The two sequences come first, since every residue number below is counted along one of them.

Target, an ABC transporter substrate-binding protein from Comamonadaceae (possibly one domain of it): MGEAGDGFMGVMPYRYYYDTSAKAPMLEKIRAMRPEYQSTAYTQGFLTAMLFTEAAKRTLDAGKPLDGKNLKAALNSIKDFDTGGLIGVPITIKGNSIPVGRVYRADMKAQKMVAASDWISLDK

Starting binder, a 63-residue minibinder: SNYSFYYYLLLDYIDFLKEKKEKGELTEDQGKKILKFIAKYLKKFQKKDGSIDEDKLYDDFFN

The predicted pose of the binder on its target:
């Protein structure tokens, strides 16, 4: 395999599964359970489940039943949520998007992506 | 891919909930209510072969 793809860059909205450039305790836990590569679709799904759990806990702590209205209200109340490193910054839900990403560069010799930026805003 | 990742995701999520309960971040009752709601919610998107329609689930959750 030549160097044709080497250095190619792309923006990822979730931390690359094998990105060890910073402490990411939730990602580290997941990797320990599933050392084989997981795509951003898996990471997105797990983060969605984490957000649902927070919304559900807030709903139940308020003495309200778990239903769509109460869960949506609780989701909209979440500010600066700690994703455990699945995304490199705290997140606030704004509508149906999470408007941050990180630039990664392909390293074809190592067969991995290497972080090439800090986490940046995508909501322009 | 020929493999669905959502079975693995559900197993990992159950472990996540167990850990929150062990840390005192969820009560036993809260955990039971959450799991009951998720089971009912996921059933809405279950296909004949037992798998989950991910596209419908994701769209419904975020929209």
């Amino acid at each position: 395999m030549g160097e044709a793809g080497d250095g190619f860059m792309g923006v990822m909205p979730y931390r690359y599964y094998y990105d060890t450039s910073a402490k990411a305790p939730m990602l580290e836990k997941i990797r320990a359970m599933r050392p084989e590569y997981q795509s951003t679709a898996y990471t997105q799904g797990f983060l969605t489940a984490m957000l649902f759990t927070e919304a559900a806990k807030r709903t139940l702590d308020a003495g309200k039943p778990l239903d769509g209205k109460n869960l949506k209200a609780a989701l909209n109340s979440i500010k600066d949520f700690d994703t455990g490193g699945l995304i490199g910054v705290p997140i606030t839900i704004k509508g149906n998007s999470i408007p941050v990403g990180r630039v990664y560069r392909a390293d074809m010799k190592a067969q991995k992506m290497v972080a090439a930026s800090d986490w940046i805003s995508l909501d322009k | 891919s020929n493999y669905s990742f959502y079975y693995y995701l559900l197993l990992d999520y159950i472990d996540f909930l167990k850990e929150k309960k062990e840390k005192g971040e969820l009560t036993e009752d809260q955990g039971k209510k959450i799991l009951k709601f998720i089971a009912k919610y996921l059933k809405k998107f279950q296909k004949k072969d037992g798998s989950i329609d991910e596209d419908k689930l994701y769209d419904d959750f975020f929209n």

All the structures and outcomes below were computed, not measured, so take every statement about binding as a prediction from a modelled complex.

The site is mostly helical. Its greasy part is formed by the target's Met26, Met33, Ala41, Phe46, Ala49, Met50, Phe52 and Ala56, with Leu60, Leu66 and Leu71 further along. Around these sit charged residues: Lys29, Arg34, Lys57 and Asp61. In the starting model, the binder's helix 1 lay along the Met33–Thr53 stretch, with Leu9 on Tyr42, Gly45 and Phe46, and Phe16 among Met26, Phe46, Met50 and Thr53. Helix 2 covered Phe52, Ala56 and Leu60, and helix 3 touched the edge near Thr48.

The first design carried one replacement in helix 1, Asp12→Glu. Asp12 formed a salt bridge with the target's Arg34, hydrogen-bonded to Tyr42 and packed against Met33, Arg34 and Phe46. The new design was less likely to bind, by the model, and the start remained the running best. Glu12 kept the salt bridge and the hydrogen bond, but of the packing only Met33 remained, and neighbouring Phe5 and Leu9 also lost contacts. The longer side chain probably fitted less closely here.

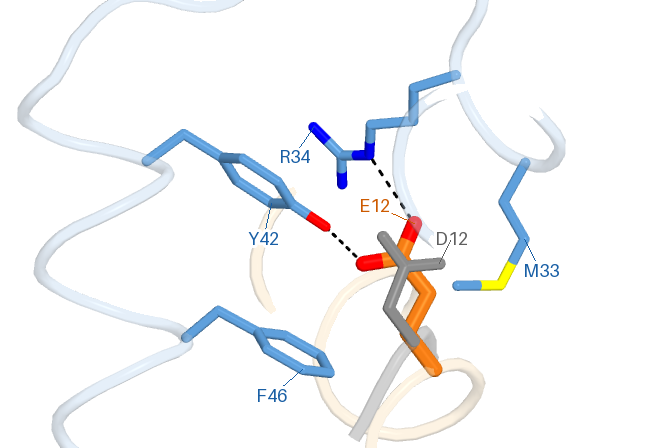
Binder Asp12→Glu, old side chain gray and new one orange, near the target's Met33, Arg34, Tyr42 and Phe46 in blue. Throughout, dashed lines are the polar contacts of just the one model drawn; some don't hold up in repeat predictions, and the text doesn't count them.

Next came Phe5→Met, also in helix 1. Phe5 rested on the target's Ala41 and Tyr42. By the model this design was more likely to bind, and it became the running best. Met5 sat on the same two residues, while the binder's Asp15 picked up a salt bridge with Lys29. A slimmer, more flexible side chain may suit this spot, though the contacts at position 5 didn't change enough to show it.

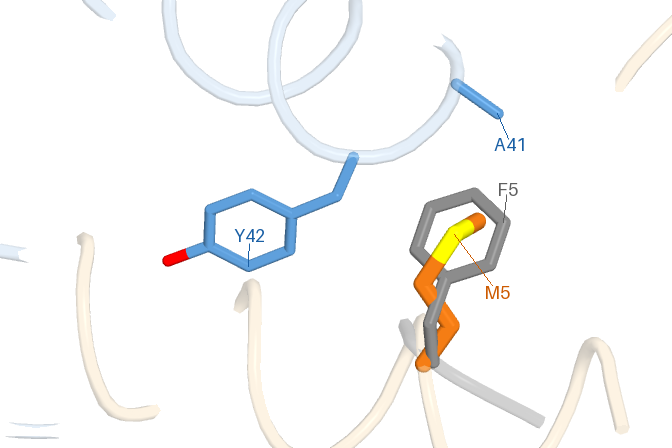
Binder Phe5→Met beside the target's Ala41 and Tyr42.

The following design made four replacements: Leu9→Met, Lys33→Ile, Ile34→Arg and Phe61→Trp. Leu9 packed on Tyr42, Gly45 and Phe46, Lys33 on Leu60, Ile34 on Ala56, and Phe61 on Thr48, Phe52 and Leu75. The model rated it much less likely to bind than the running best, which stood. No trustworthy pose came out, so there are no new contacts to read. Putting a positive charge at position 34, where a greasy residue had met Ala56, is one possible cause, but the four can't be separated.

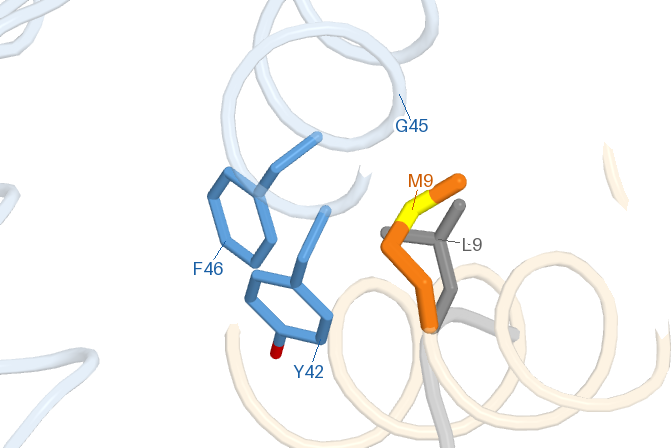
Binder Leu9→Met near the target's Tyr42, Gly45 and Phe46.

Phe37→Leu was then tried alone in helix 2, where Phe37 packed on the target's Phe52, Leu66 and Leu71. By the model, the design was about as likely to bind as before, and the running best was kept. Leu37 only grazed Leu71, and the Asp15–Lys29 salt bridge disappeared. The ring's wider contact was apparently worth little.

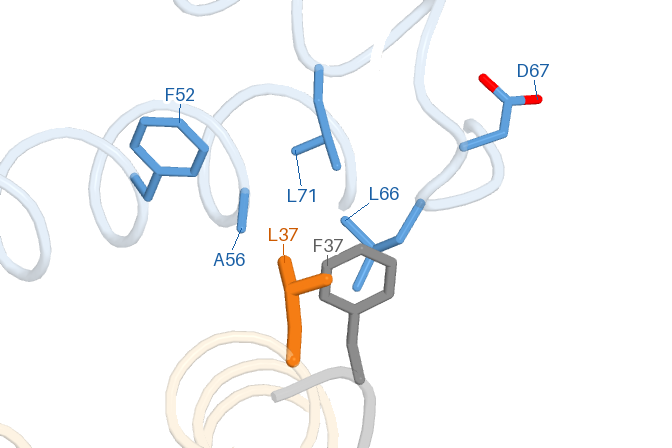
Binder Phe37→Leu, with the target's Phe52, Ala56, Leu66, Asp67 and Leu71.

Two replacements followed, Gln30→Ile and Phe61→Pro. Gln30 packed on Leu60 and hydrogen-bonded to Asp61; Phe61 covered Thr48, Phe52 and Leu75. This pair was less likely to bind, by the model, so the running best held. Ile30 still met Leu60 but had no hydrogen bond to Asp61, which a purely greasy side chain can't make, and Pro61 held no lasting contact. Either loss could be responsible.

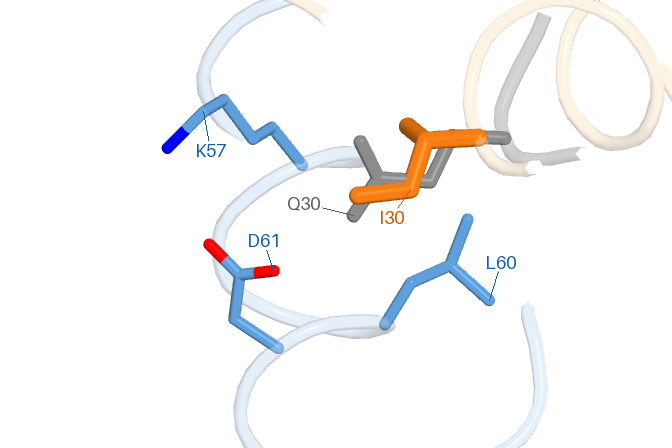
Binder Gln30→Ile near the target's Lys57, Leu60 and Asp61.

Another four-part design combined Met5→Lys, Leu9→Phe, Asp60→Leu and Phe61→Glu. Met5 lay on Ala41 and Tyr42, Leu9 on Tyr42, Gly45 and Phe46, and Phe61 on Thr48, Phe52 and Leu75; Asp60 had no steady partner. The model made it less likely to bind, and the running best was unchanged. Phe9 kept its neighbours and added Ala49, but Lys5, Leu60 and Glu61 held nothing steadily. The binder also shifted, with Ile34 gaining Thr53, Lys57 and Leu60 as Phe37 left Phe52. Charged side chains replacing greasy ones at 5 and 61 may have hurt, though nothing isolates them.

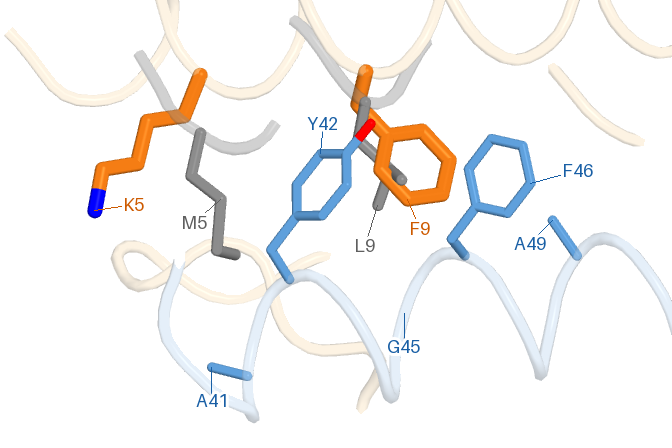
Binder Met5→Lys and Leu9→Phe near the target's Ala41, Tyr42, Gly45, Phe46 and Ala49.

The next set was Tyr8→Phe, Tyr13→Leu, Glu25→Asp and Gln30→Leu. Tyr8 packed on Arg34, Tyr13 packed on Ala49 and hydrogen-bonded to Thr53, Glu25 lightly touched Lys57, and Gln30 met Leu60 and Asp61. By the model, this design was far less likely to bind, and the running best stayed put. The pose was too uncertain to give contacts. Three of the changes removed groups able to hydrogen-bond, which is a plausible shared cause.

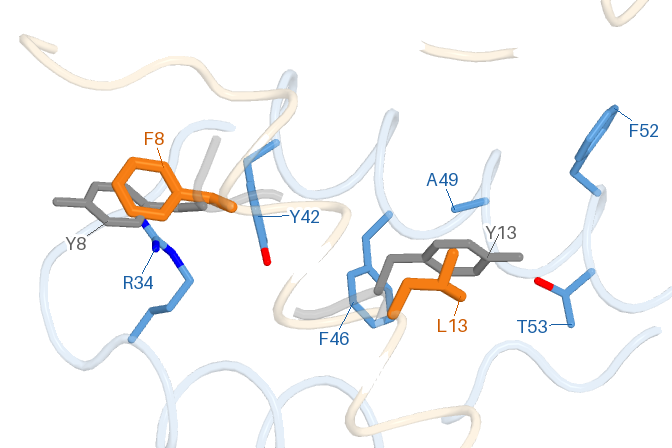
Binder Tyr8→Phe and Tyr13→Leu around the target's Arg34, Tyr42, Phe46, Ala49, Phe52 and Thr53.

Glu19→Ser was a single replacement in helix 1, at a residue that formed a salt bridge with the target's Lys29. The model called the design no more and no less likely to bind, to any clear degree, and it wasn't carried forward. Ser19 hydrogen-bonded to Lys29 instead. That polar contact may have made up for the lost charge pair.

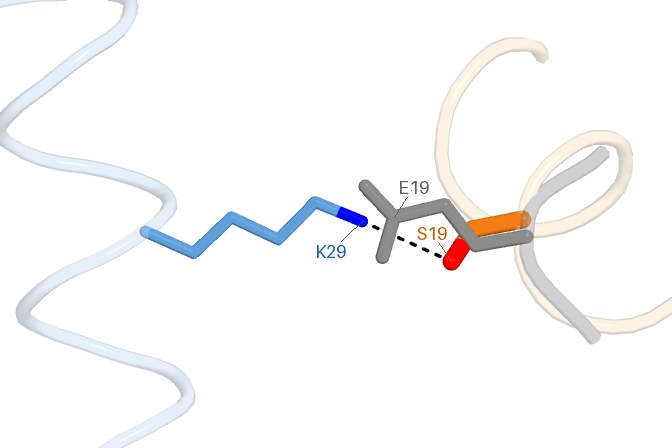
Binder Glu19→Ser facing the target's Lys29.

Then came Leu11→Glu, Leu26→Asp, Asp60→Tyr and Phe62→Trp together. Leu11 just reached Arg34, Leu26 packed on Lys57, Phe62 packed on Leu75, and Asp60 had no steady contact. The design was much less likely to bind, by the model, leaving the running best in place. Again there was no reliable pose. Two greasy residues had become acids, which may have disturbed the binder, even with basic target residues close to both.

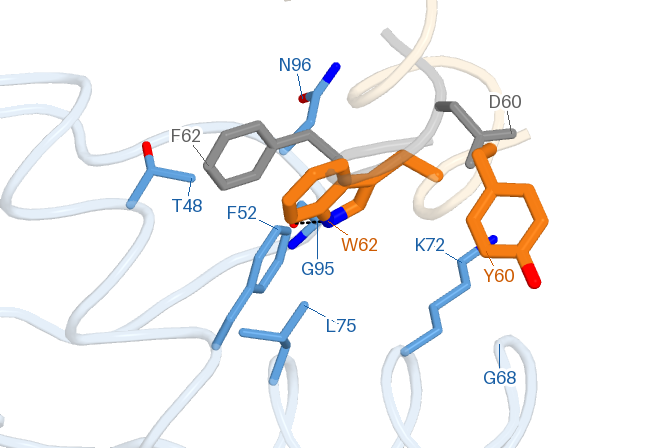
Binder Phe62→Trp and Asp60→Tyr near the target's Thr48, Phe52, Gly68, Lys72, Leu75, Gly95 and Asn96.

Phe37→Leu returned, now paired with Lys44→Asp. Phe37 still packed on Phe52, Leu66 and Leu71, while Lys44, also in helix 2, had no steady target contact. The model found this design more likely to bind, and it became the running best. Leu37 packed on Leu71 and Asp44 touched nothing steadily, but the pose moved. The side chain of Tyr13 now hydrogen-bonded to the target's backbone at Ala49 and Met50 and packed on Phe46, while Asp12 let go of Met33 and Phe46 and Asp15 lost Lys29. Since Phe37→Leu alone had changed little, the gain seems to need Asp44, alone or in combination; its own contacts don't say why.

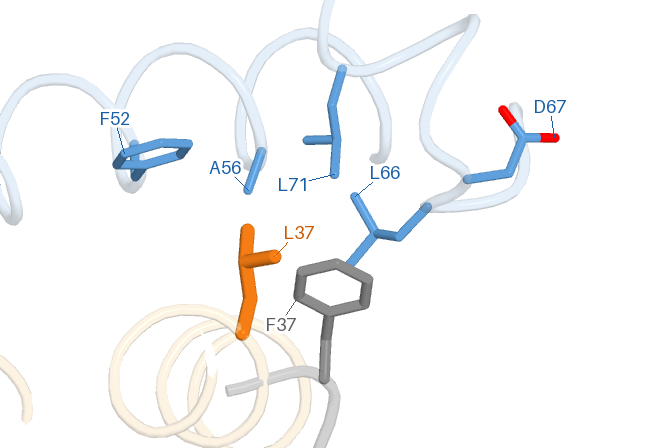
Binder Phe37→Leu, with the target's Phe52, Ala56, Leu66, Asp67 and Leu71.

On that new background, Leu42→Glu was tried in helix 2, where Leu42 brushed the target's Gly45. It was less likely to bind, by the model, and the running best carried on. Glu42 had no steady contact. As the pose shifted, Tyr13 lost Phe46 and its hydrogen bonds to the target's backbone, while Asp12 regained Met33 and Phe46 and Asp15 its salt bridge with Lys29. A charge probably sits poorly where a greasy side chain had been.

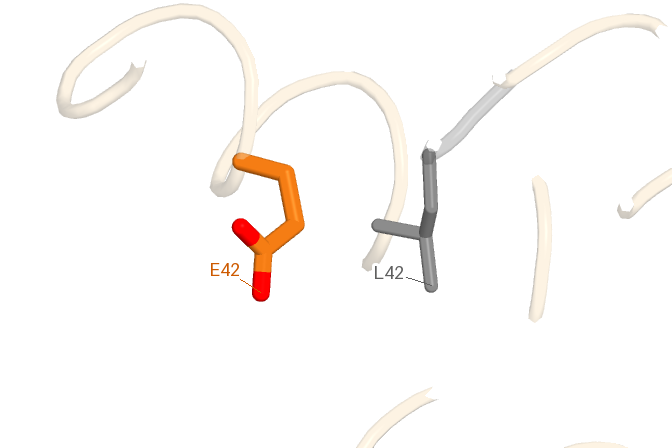
Binder Leu42→Glu, the old binder laid onto the new pose, with no target residue close enough to be drawn.

Two neighbouring replacements followed, Ile38→Ala and Ala39→Ile. Ile38 packed on Ala49 and Phe52; Ala39 had no steady contact. The design came out about equally likely to bind, by the model, and was not kept. Ala38 only skimmed Phe52 and Ile39 stayed free of the target. Elsewhere Asp12 and Asp15 reached Met33, while Tyr13 lost Phe46 and its hydrogen bond to the backbone of Ala49. The smaller Ala38 gave up contact, and the gains in helix 1 may have balanced it.

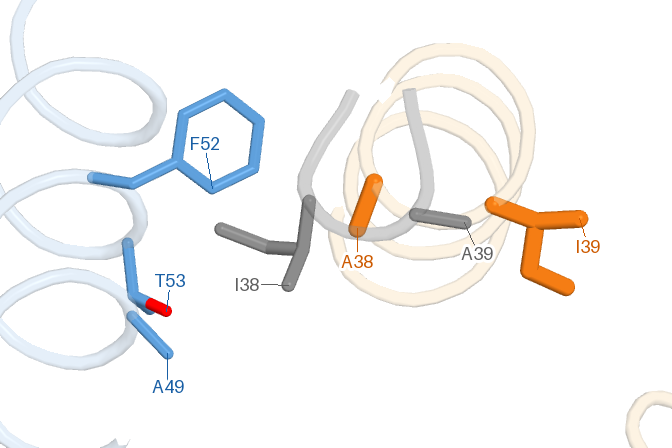
Binder Ile38→Ala and Ala39→Ile near the target's Ala49, Phe52 and Thr53.

Phe62→Asn, in helix 3, replaced a ring that lightly touched the target's Lys72 and Asn76. By the model, binding was about as likely as before, and the running best didn't change. Asn62 made no steady contact. A touch that loose probably contributed little.

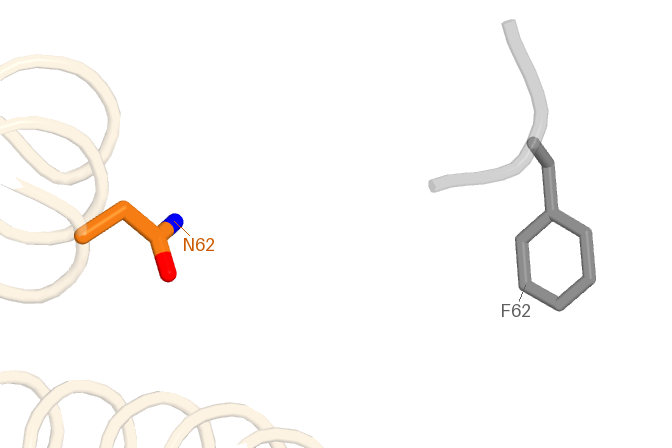
Binder Phe62→Asn, the old binder laid onto the new pose, with no target residue close enough to be drawn.

The next design brought Leu17→Thr, Tyr41→Phe, Ser51→Asp and Leu57→Met. Leu17 brushed Thr53, Tyr41 packed on Phe52, Ser51 on Ala41, and Leu57 on Thr48 and Phe52. The model judged it far less likely to bind, so the running best remained. Thr17 and Asp51 had no steady contact, Phe41 scarcely met Phe52, and Met57 kept only Thr48. Tyr13 also lost its hydrogen bond to the backbone of Met50, and Gln30 its packing on Lys57. Weaker cover over the greasy Phe52 may be part of the story, but no single change can be blamed.

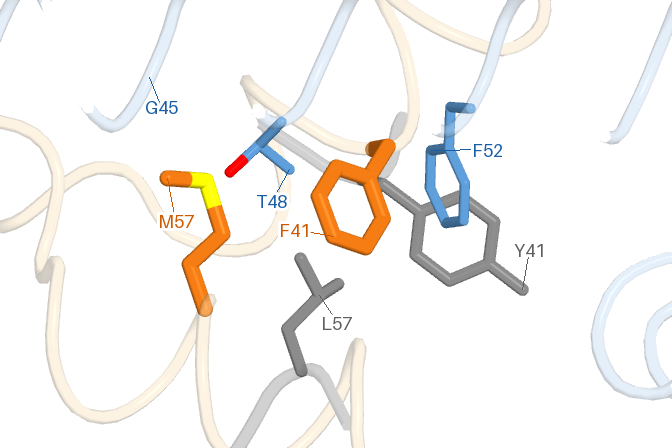
Binder Tyr41→Phe and Leu57→Met near the target's Gly45, Thr48 and Phe52.

Four phenylalanines went in at once: Met5→Phe, Tyr8→Phe, Leu9→Phe and Leu37→Phe. Met5 sat on Ala41 and Tyr42, Tyr8 packed on Arg34 and Tyr42 and hydrogen-bonded to Gln38, Leu9 met Tyr42, Gly45 and Phe46, and Leu37 met Leu71. This design was much less likely to bind, by the model, and was dropped. Phe9 and Phe37 gained contacts, but Phe5 lost Ala41, and Phe8 lost Tyr42 and Gln38, keeping Arg34 by packing and a hydrogen bond from its own backbone. The pose shifted, and Tyr13 lost its hydrogen bonds to the target's backbone. The missing hydroxyl at position 8 may have contributed; extra ring contact clearly didn't make up for the rest.

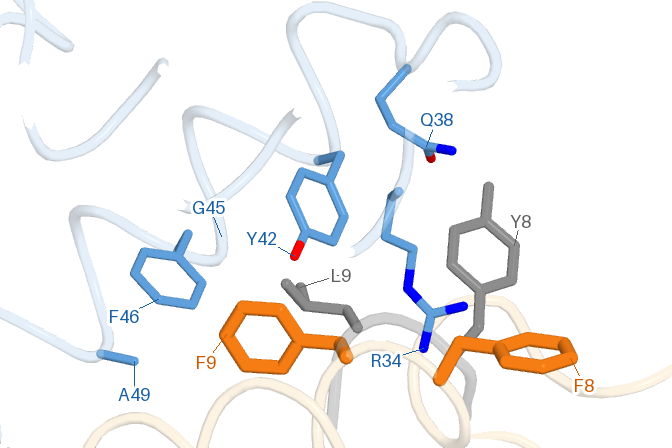
Binder Leu9→Phe and Tyr8→Phe near the target's Arg34, Gln38, Tyr42, Gly45, Phe46 and Ala49.

Leu9→Val was tested by itself, at the residue packed on Tyr42, Gly45 and Phe46. The model made the design far less likely to bind, and the running best stood. Val9 still met all three residues, though Tyr13 lost its hydrogen bond to the backbone of Met50 and Gln30 its packing on Lys57. Val is smaller and probably filled the space less well, but the contacts don't fully account for so large a drop.

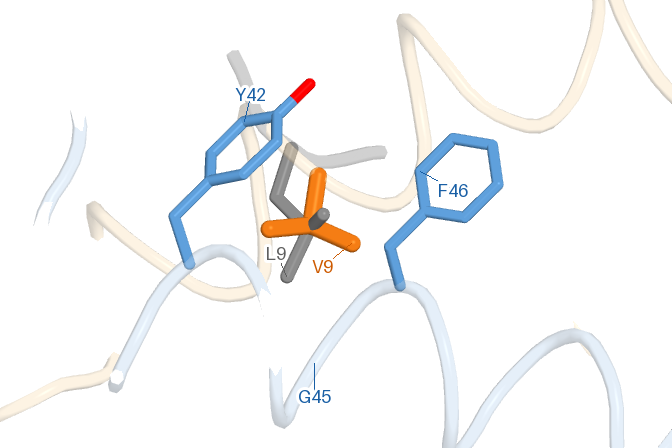
Binder Leu9→Val near the target's Tyr42, Gly45 and Phe46.

Met5→Phe was also tried alone, reversing the earlier change at the residue on Ala41 and Tyr42. This design was less likely to bind, by the model, and wasn't adopted. Phe5 touched the same two residues. The contacts don't explain the result, but it agrees with the earlier comparison, so the stiffer ring may simply fit less well.

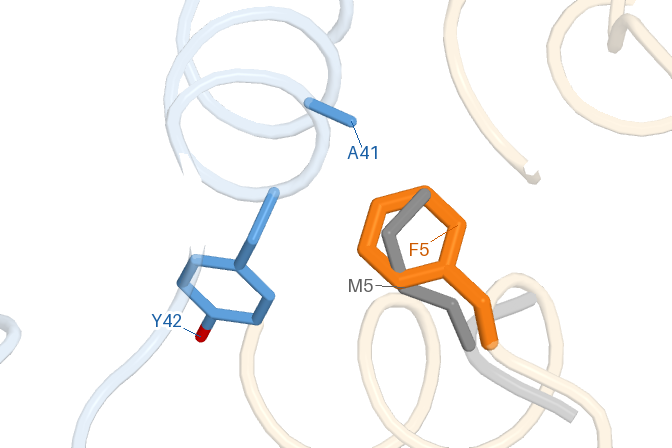
Binder Met5→Phe beside the target's Ala41 and Tyr42.

Another design joined Asp15→Glu to three replacements already seen: Ile38→Ala, Ala39→Ile and Phe62→Asn. Asp15 had only lightly touched Met33, Ile38 packed on Ala49 and Phe52, Ala39 was free, and Phe62 brushed Lys72 and Asn76. The model rated it more likely to bind, making it the running best. Glu15 packed on Met33, and Asp12 met Met33 too; Phe16 and Lys20 gained Thr53. Ala38 only grazed Phe52, Ile39 and Asn62 had no steady contact, and Tyr13 lost Phe46 and its hydrogen bonds to the target's backbone. The other three changes had made little difference without Glu15, so its longer reach may have helped, but it was never tested alone.

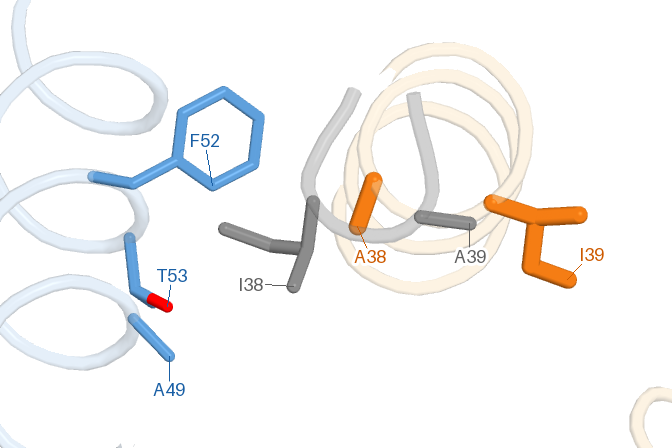
Binder Ile38→Ala and Ala39→Ile near the target's Ala49, Phe52 and Thr53.

Met5→Phe came back once more, paired with Ala38→Leu. Met5 lay on Ala41 and Tyr42, and Ala38 barely met Phe52. The design was less likely to bind, by the model, and the running best was retained. Phe5 kept its contacts and Leu38 packed on Ala49. Tyr13 regained Phe46 and its hydrogen bond to the backbone of Ala49, and added Met50, but Tyr8 lost Arg34, Asp12 lost Met33 and Phe16 lost Thr53. Phe5 is a likely contributor, having done worse alone; Leu38 wasn't isolated.

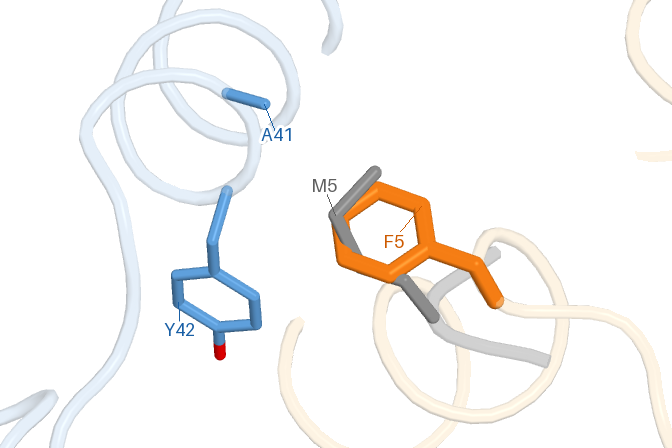
Binder Met5→Phe beside the target's Ala41 and Tyr42.

The overall best was therefore the design that brought in Glu15, Ala38, Ile39 and Asn62 on top of Met5, Leu37 and Asp44. By the model, it was far more likely to bind than the start.

Final binder: SNYSMYYYLLLDYIEFLKEKKEKGELTEDQGKKILKLAIKYLKDFQKKDGSIDEDKLYDDFNN

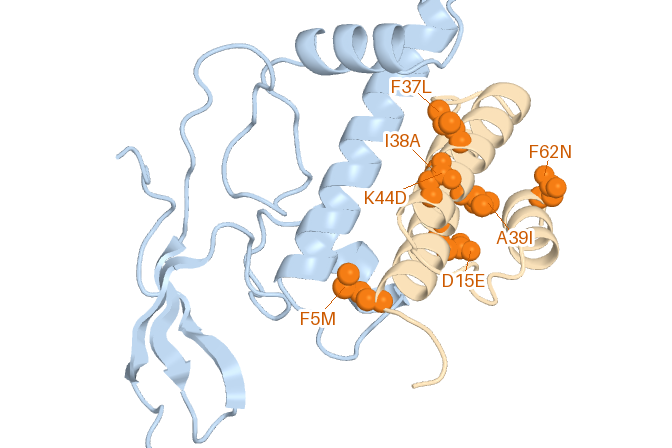
The whole final complex, target pale blue and binder pale orange, with the side chains that differ from the start as orange spheres.

So what does this target want? The predictions favor a helix 1 that carries most of the interface. Position 5 wants a greasy, flexible Met on Ala41 and Tyr42; Phe there did worse whenever the two were compared directly. Position 9 wants Leu against Tyr42, Gly45 and Phe46: Val alone cost a lot, while Met and Phe were seen only in mixed designs that also fell. Position 12 wants Asp, short enough to pair with Arg34 and Tyr42 without disturbing the packing nearby. Position 19 needs a polar partner for Lys29, and Glu or Ser served about equally. Glu at 15 looks promising against Met33, with the doubt that it arrived in company.

Tyr8, Tyr13 and Gln30 are best kept as polar residues that can also pack, though each was replaced only alongside others. On helix 2, Leu is enough at 37, and Ala at 38 was tolerated together with Ile39. Asp44 accompanied a gain without touching the target. At the edge, Asn62 did as well as Phe.

What to avoid, on these predictions, is an acid at position 42, a smaller side chain at 9, a longer acid at 12, and the assumption that more aromatic contact means better predicted binding.